User: Which surface of the target, a putative pre-16S rRNA nuclease, does this 73-residue minibinder cover?

Target: MPEAGAILPDGTVLGFDVGSRRIGVAVGTALGAGARAVAVINVHASGPDWDALDRVHKEWRPDGLVVGDPLTLDDKHQPARKRAHAFARQLRERYALPVVLIDERSSSVEAAQRFARERADGRKRRRDAEALDAMAAAVIVERWLAAPDQATLLP

Starting binder: SREEEQQRRHERIFRRDVRISLRILQELDDEEDREEFFEIVARFVEEDARRGLLTREQAEEMIRILRVELDSR

Advisor: Two binder helices and a loop cover a mostly helical surface, where small and hydrophobic side chains are bordered by arginines and loops. All structures and binding effects here are computed predictions, not experimental observations.

User: Asp17, in the binder's first helix, touches target Val109 and makes a backbone hydrogen bond to Gln113. True or false: Asp17 to Ser would favor binding.

Advisor: False; predicted binding is far worse, so the starting design remains the current lead. The mutant has no reliable placement on the target, leaving the cause unclear.

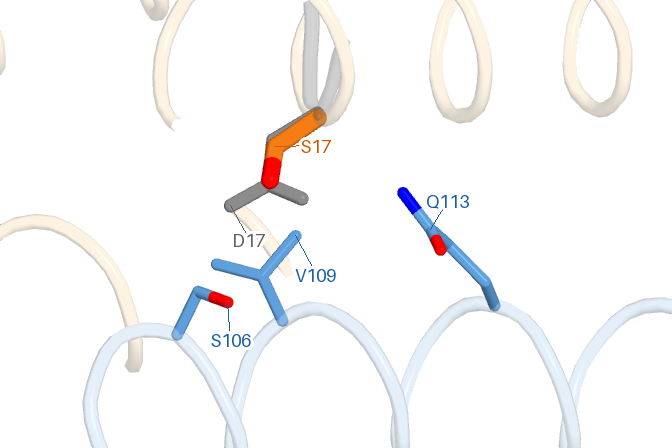
Asp17 to Ser, laid onto the earlier pose near target Ser106, Val109 and Gln113, with the old side chain gray, the new one orange and target residues blue. Dashes in these pictures mark polar contacts in a single prediction; the text goes by what most predictions agree on, which may be fewer bonds.

User: Phe37, in the second helix, rests against target Ala112, Gln113 and Ala116. Does Phe37 to Tyr make the binder weaker?

Advisor: Yes, it is predicted to be weaker than the current lead. Tyrosine keeps both alanines but loses Gln113. Its hydroxyl may be awkward on this largely nonpolar patch.

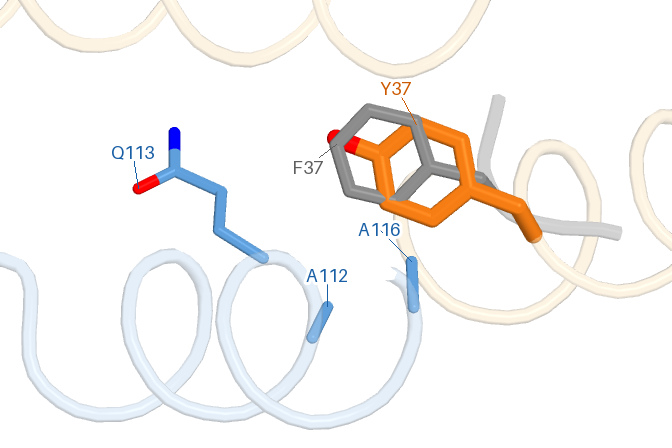
Phe37 to Tyr beside target Ala112, Gln113 and Ala116.

User: Would Phe37 to Leu, on that same patch, help or hurt?

Advisor: Hurt, by prediction, so Phe37 stays. No dependable bound arrangement emerges; perhaps the smaller leucine supplies too little packing in this design.

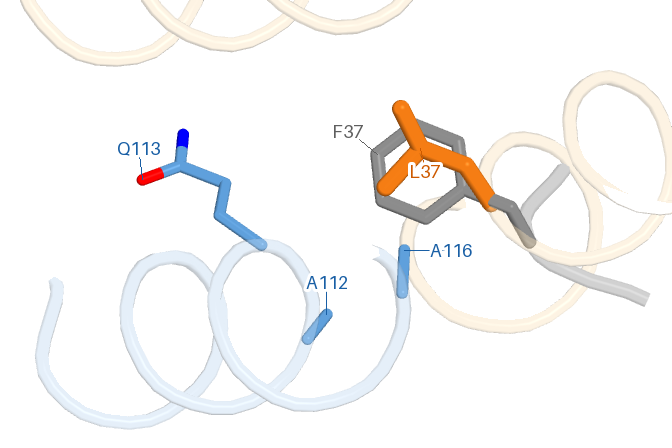
Phe37 to Leu beside target Ala112, Gln113 and Ala116.

User: Phe44, in the second helix, lies against target Ser108 and Ala112. True or false: Phe44 to Arg would favor binding.

Advisor: False; it is expected to disfavor binding heavily and is dropped. The mutant's position is uncertain, but putting a charge where an aromatic ring packed is probably costly.

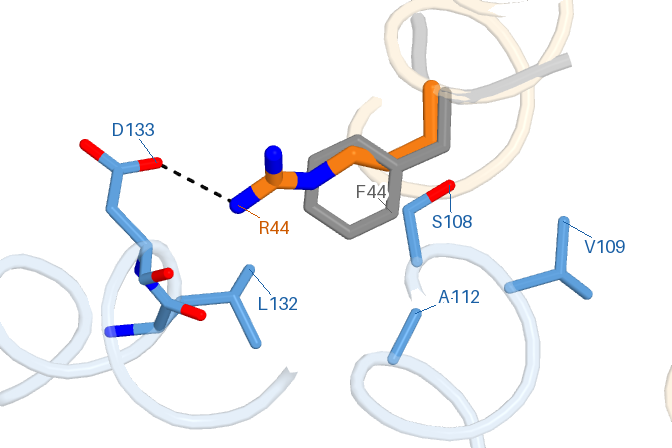
Phe44 to Arg near target Ser108, Val109, Ala112 and Leu132.

User: Ile40, also in the second helix, contacts target Ala112, Phe115 and Leu132. Does Ile40 to Trp weaken the binder?

Advisor: No, it is predicted to bind more strongly and becomes the current lead. Tryptophan touches target Phe115, Leu132 and now Ala129, so its broad ring may fill this hydrophobic patch better. Elsewhere, binder Arg9 gains a salt bridge to target Asp103, and binder Ile13 meets target Arg105.

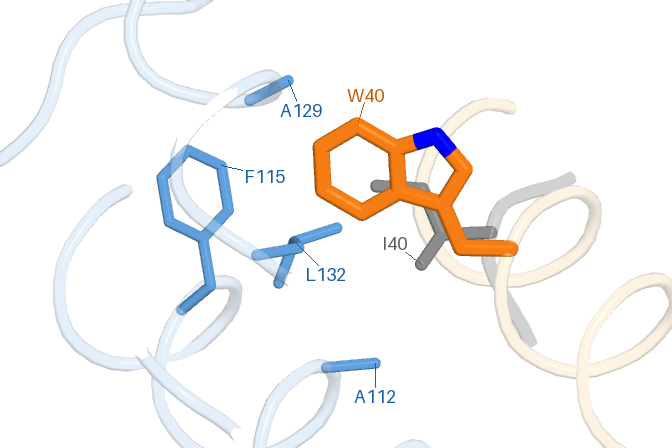
Ile40 to Trp among target Ala112, Phe115, Ala129 and Leu132.

User: His10, in the first helix, now touches target Leu73 and Arg105, hydrogen bonding to the latter. Would His10 to Ser help or hurt?

Advisor: Help, according to the prediction, and Ser10 joins Trp40 in the current lead. Serine only grazes Leu73, while binder Asp17 regains its backbone hydrogen bond to target Gln113. A smaller residue may let the helix settle, though the local contacts do not explain the gain.

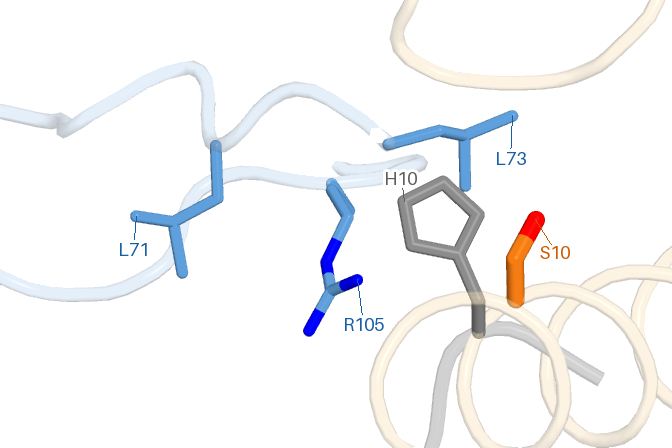
His10 to Ser near target Leu71, Leu73 and Arg105.

User: Binder Phe37 still covers target Ala112, Gln113 and Ala116. True or false: in this lead, Phe37 to Leu would favor binding.

Advisor: False; computed binding is about the same, and Phe37 is kept. Leucine contacts just the two alanines. It hurt earlier, so the intervening replacements may make the interface less dependent on this ring.

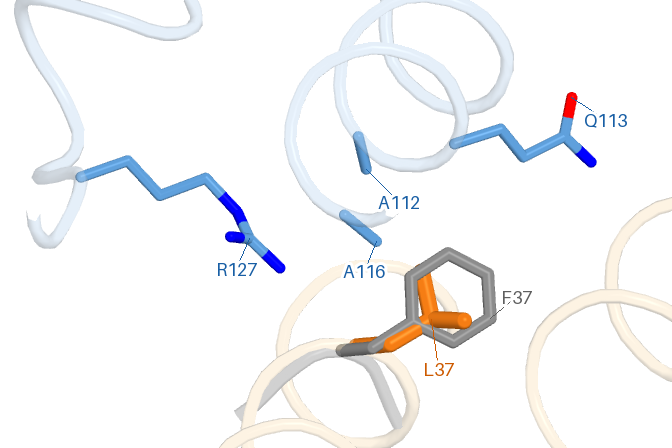
Phe37 to Leu with target Ala112, Gln113, Ala116 and Arg127.

User: Binder Asp17 has its original contacts with target Val109 and Gln113. Does Asp17 to Ser weaken the current lead?

Advisor: Yes, predicted binding is much weaker. Serine hydrogen bonds to target Ser106 but gives up both old contacts. Binder Glu27 also loses its salt bridge to target Arg117, and binder Phe44 leaves target Leu132, suggesting that aspartate helps seat the whole binder.

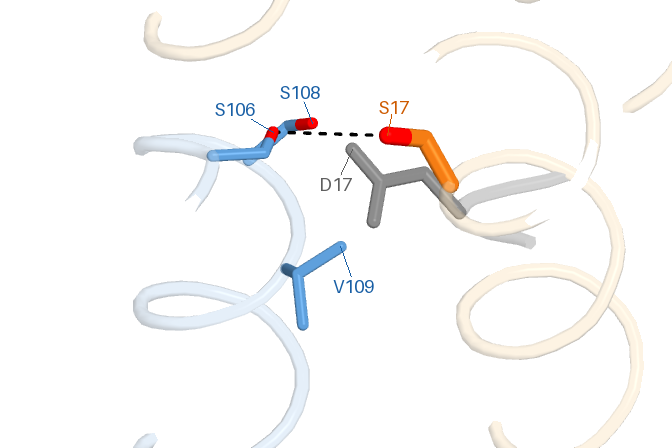
Asp17 to Ser, with the old binder laid onto the new pose, near target Ser106, Ser108 and Val109.

User: Gln6, in the first helix, hydrogen bonds to target Arg105. Would Gln6 to Arg help or hurt?

Advisor: Neither, really, in the prediction, so Gln6 stays. Arginine touches target Leu73 and Asp74, hydrogen bonds to the Leu73 backbone and pairs with Asp75. Losing the Arg105 bond and binder Glu27's salt bridge may offset those gains.

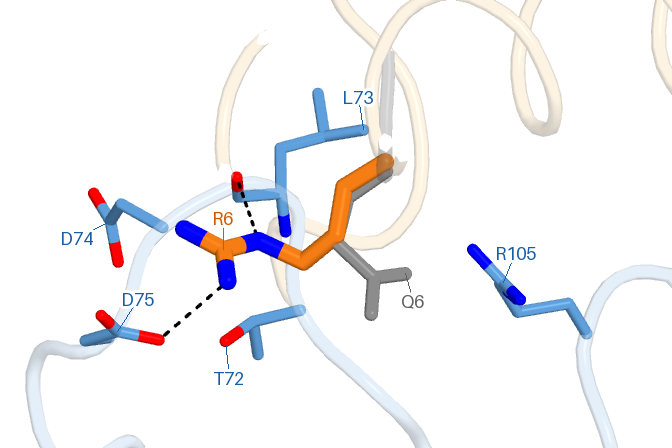
Gln6 to Arg near target Leu73, Asp74, Asp75 and Arg105.

User: Binder Phe44 now contacts target Ser108, Val109, Ala112 and Leu132. True or false: Phe44 to Asn would favor binding.

Advisor: False; modelled binding falls far below the current lead's. Asparagine retains only Ser108. Binder Glu32 gains packing against target Arg126, while binder Glu27 loses its salt bridge. Both replacements here suggest a need for a large nonpolar surface.

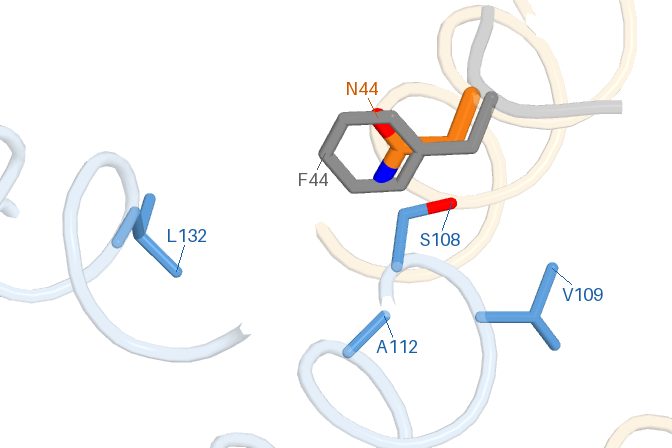
Phe44 to Asn among target Ser108, Val109, Ala112 and Leu132.

User: With binder Phe37 against target Ala112, Gln113 and Ala116, does Phe37 to Tyr make the current lead weaker?

Advisor: Yes, far weaker by prediction. Tyrosine keeps all three contacts, although binder Asp17 loses its backbone hydrogen bond. The contacts hardly explain so large a drop; burying a hydroxyl is again a possible cost.

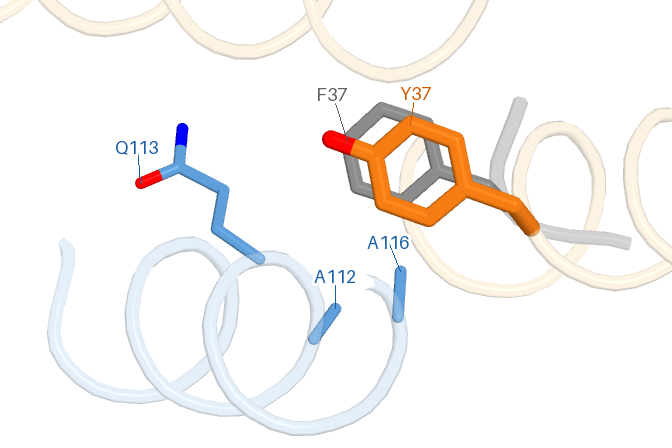
Phe37 to Tyr against target Ala112, Gln113 and Ala116.

User: Glu3, early in the first helix, sits near the like charge of target Asp74. Would Glu3 to Arg help or hurt?

Advisor: Neither; expected binding is about level, and the current lead stands. Arginine merely brushes target Leu73 and forms no salt bridge. The original repulsion probably matters little at this edge.

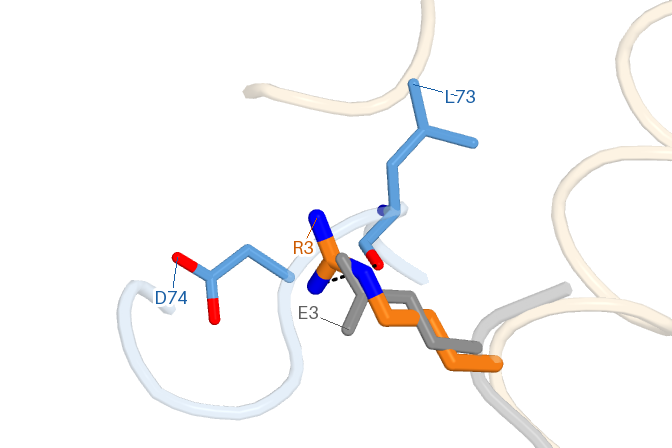
Glu3 to Arg near target Leu73 and Asp74.

User: Ile24, in the first helix, leans on target Gln113 and Arg117. True or false: Ile24 to Trp would favor binding.

Advisor: False; predicted binding is far poorer, so Ile24 stays. Tryptophan touches target Ala116, Arg117 and Ala120, and binder Leu28 also reaches Ala120. However, the Gln113 contact and binder Glu27's salt bridge disappear, so the bulky ring may disturb the helix's fit.

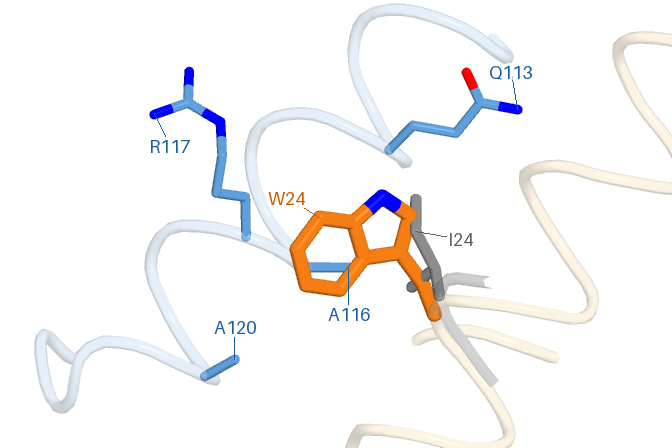
Ile24 to Trp beside target Gln113, Ala116, Arg117 and Ala120.

User: Binder Ile20, one turn earlier, also touches target Gln113. Does Ile20 to Pro weaken binding?

Advisor: Yes, severely in the prediction, and it is discarded. The mutant cannot be placed with confidence. Proline lacks the amide hydrogen used in helical hydrogen bonds and probably distorts this stretch of the first helix.

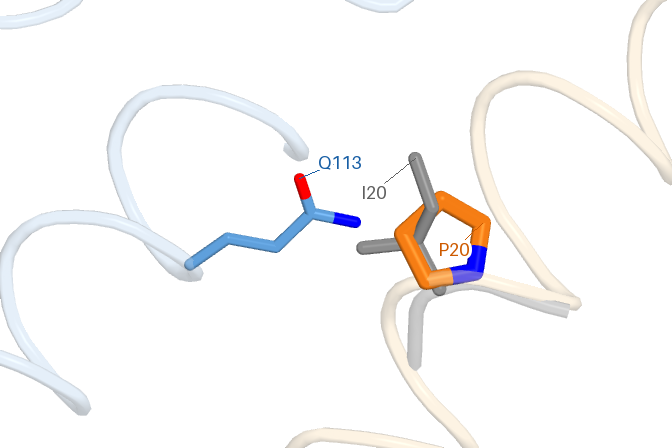
Ile20 to Pro beside target Gln113.

User: In the current lead, Trp40 rests on target Ala112 and Leu132. Would Trp40 to Met help or hurt?

Advisor: Hurt, as modelled, so tryptophan remains. Methionine touches both residues and target Phe115 too, so the contacts alone do not explain it. A flexible chain may fill the space less well than a rigid ring.

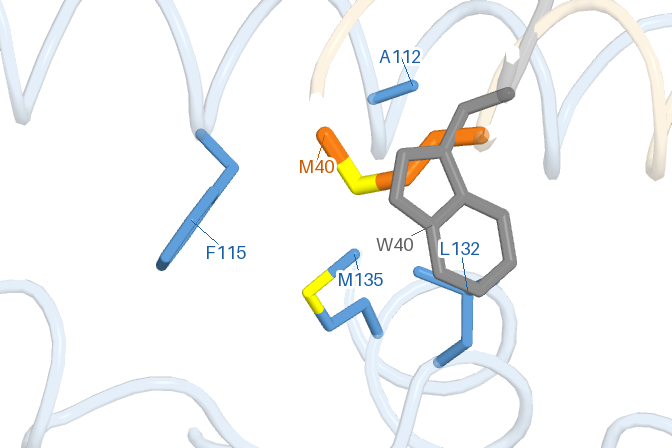
Trp40 to Met among target Ala112, Phe115, Leu132 and Met135.

User: Asp33, early in the second helix, forms a salt bridge with target Arg119. True or false: Asp33 to Pro would favor binding.

Advisor: True, by prediction, and this mutant becomes the current lead. Proline scarcely reaches Arg119, while binder Glu36 gains packing against target Arg126. Proline is often tolerated in a helix's first turn and may steady this one, outweighing the lost bridge.

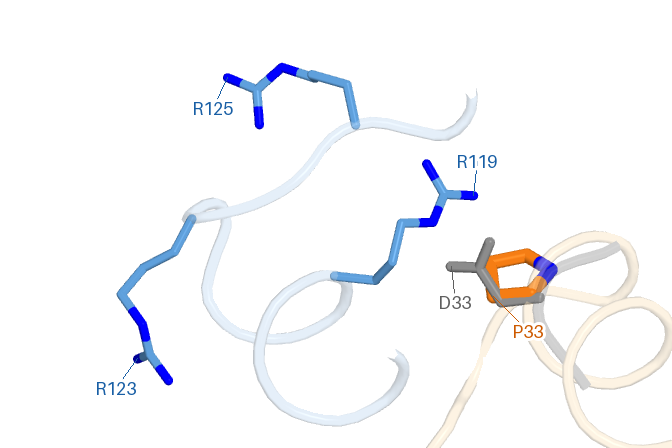
Asp33 to Pro near target Arg119, Arg123 and Arg125.

User: Gln26, late in the binder's first helix, makes no lasting contact with the target. Does Gln26 to Arg weaken binding?

Advisor: No, computed binding is essentially unchanged, and Gln26 is retained. Arginine finds no regular partner either, which likely explains the indifference.

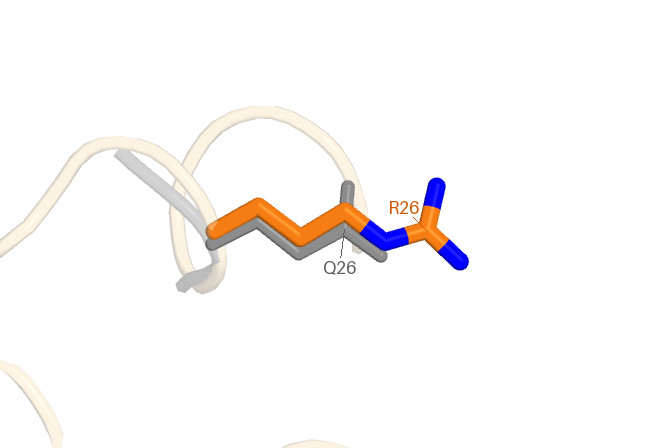
Gln26 to Arg, with no target residue close enough to draw.

User: With Pro33 present, binder Trp40 contacts target Ala112, Phe115, Ala129 and Leu132. Would Trp40 to Met help or hurt here?

Advisor: It is predicted to hurt. Methionine keeps only Phe115 and Leu132, and binder Glu36 loses its salt bridge to target Arg126. Binder Arg23 is no longer near the like charge of target Arg117, but that apparently cannot make up for the reduced packing.

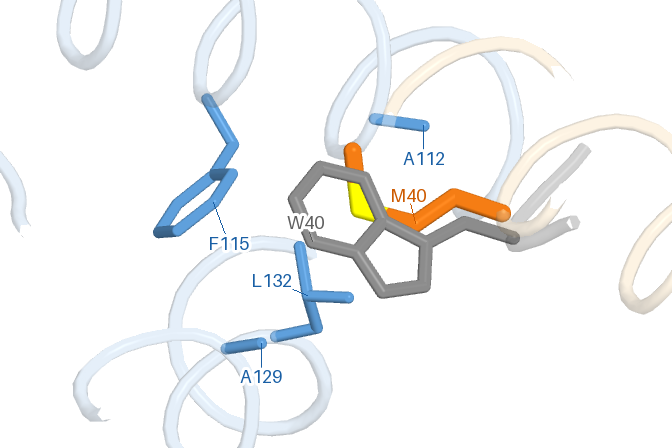
Trp40 to Met among target Ala112, Phe115, Ala129 and Leu132.

User: Which design comes out best overall?

Advisor: The one combining Ile40 to Trp, His10 to Ser and Asp33 to Pro. It is predicted to bind far better than the start, with a confidently modelled interface.

Final binder: SREEEQQRRSERIFRRDVRISLRILQELDDEEPREEFFEWVARFVEEDARRGLLTREQAEEMIRILRVELDSR

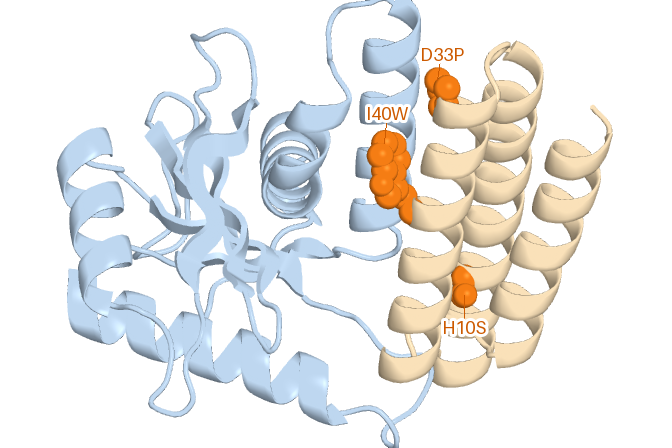
The final complex, with the target pale blue, the binder pale orange and side chains that differ from the start as orange spheres.

User: What does this target want from a binder?

Advisor: The predictions favor a hydrophobic face on the binder's second helix: Trp40 against target Ala112, Phe115, Ala129 and Leu132, Phe44 over target Ser108 and Ala112, and Phe37 over target Ala112, Gln113 and Ala116. Leucine at 37 is tolerated in the design carrying Trp40 and Ser10, but not in the starting one.

On the first helix, they favor Asp17 beside target Ser106 and Val109, Ile20 and Ile24 against target Gln113, and a small serine at 10. Proline suits binder position 33, near where binder Glu32 and Glu36 pair with target arginines, although those glutamates are not tested by replacement.

The predictions argue against serine at binder position 17, proline at 20, tryptophan at 24, tyrosine at 37, methionine at 40, and polar or charged residues at 44. Arginine at the peripheral positions 3, 6 or 26 brings no expected gain.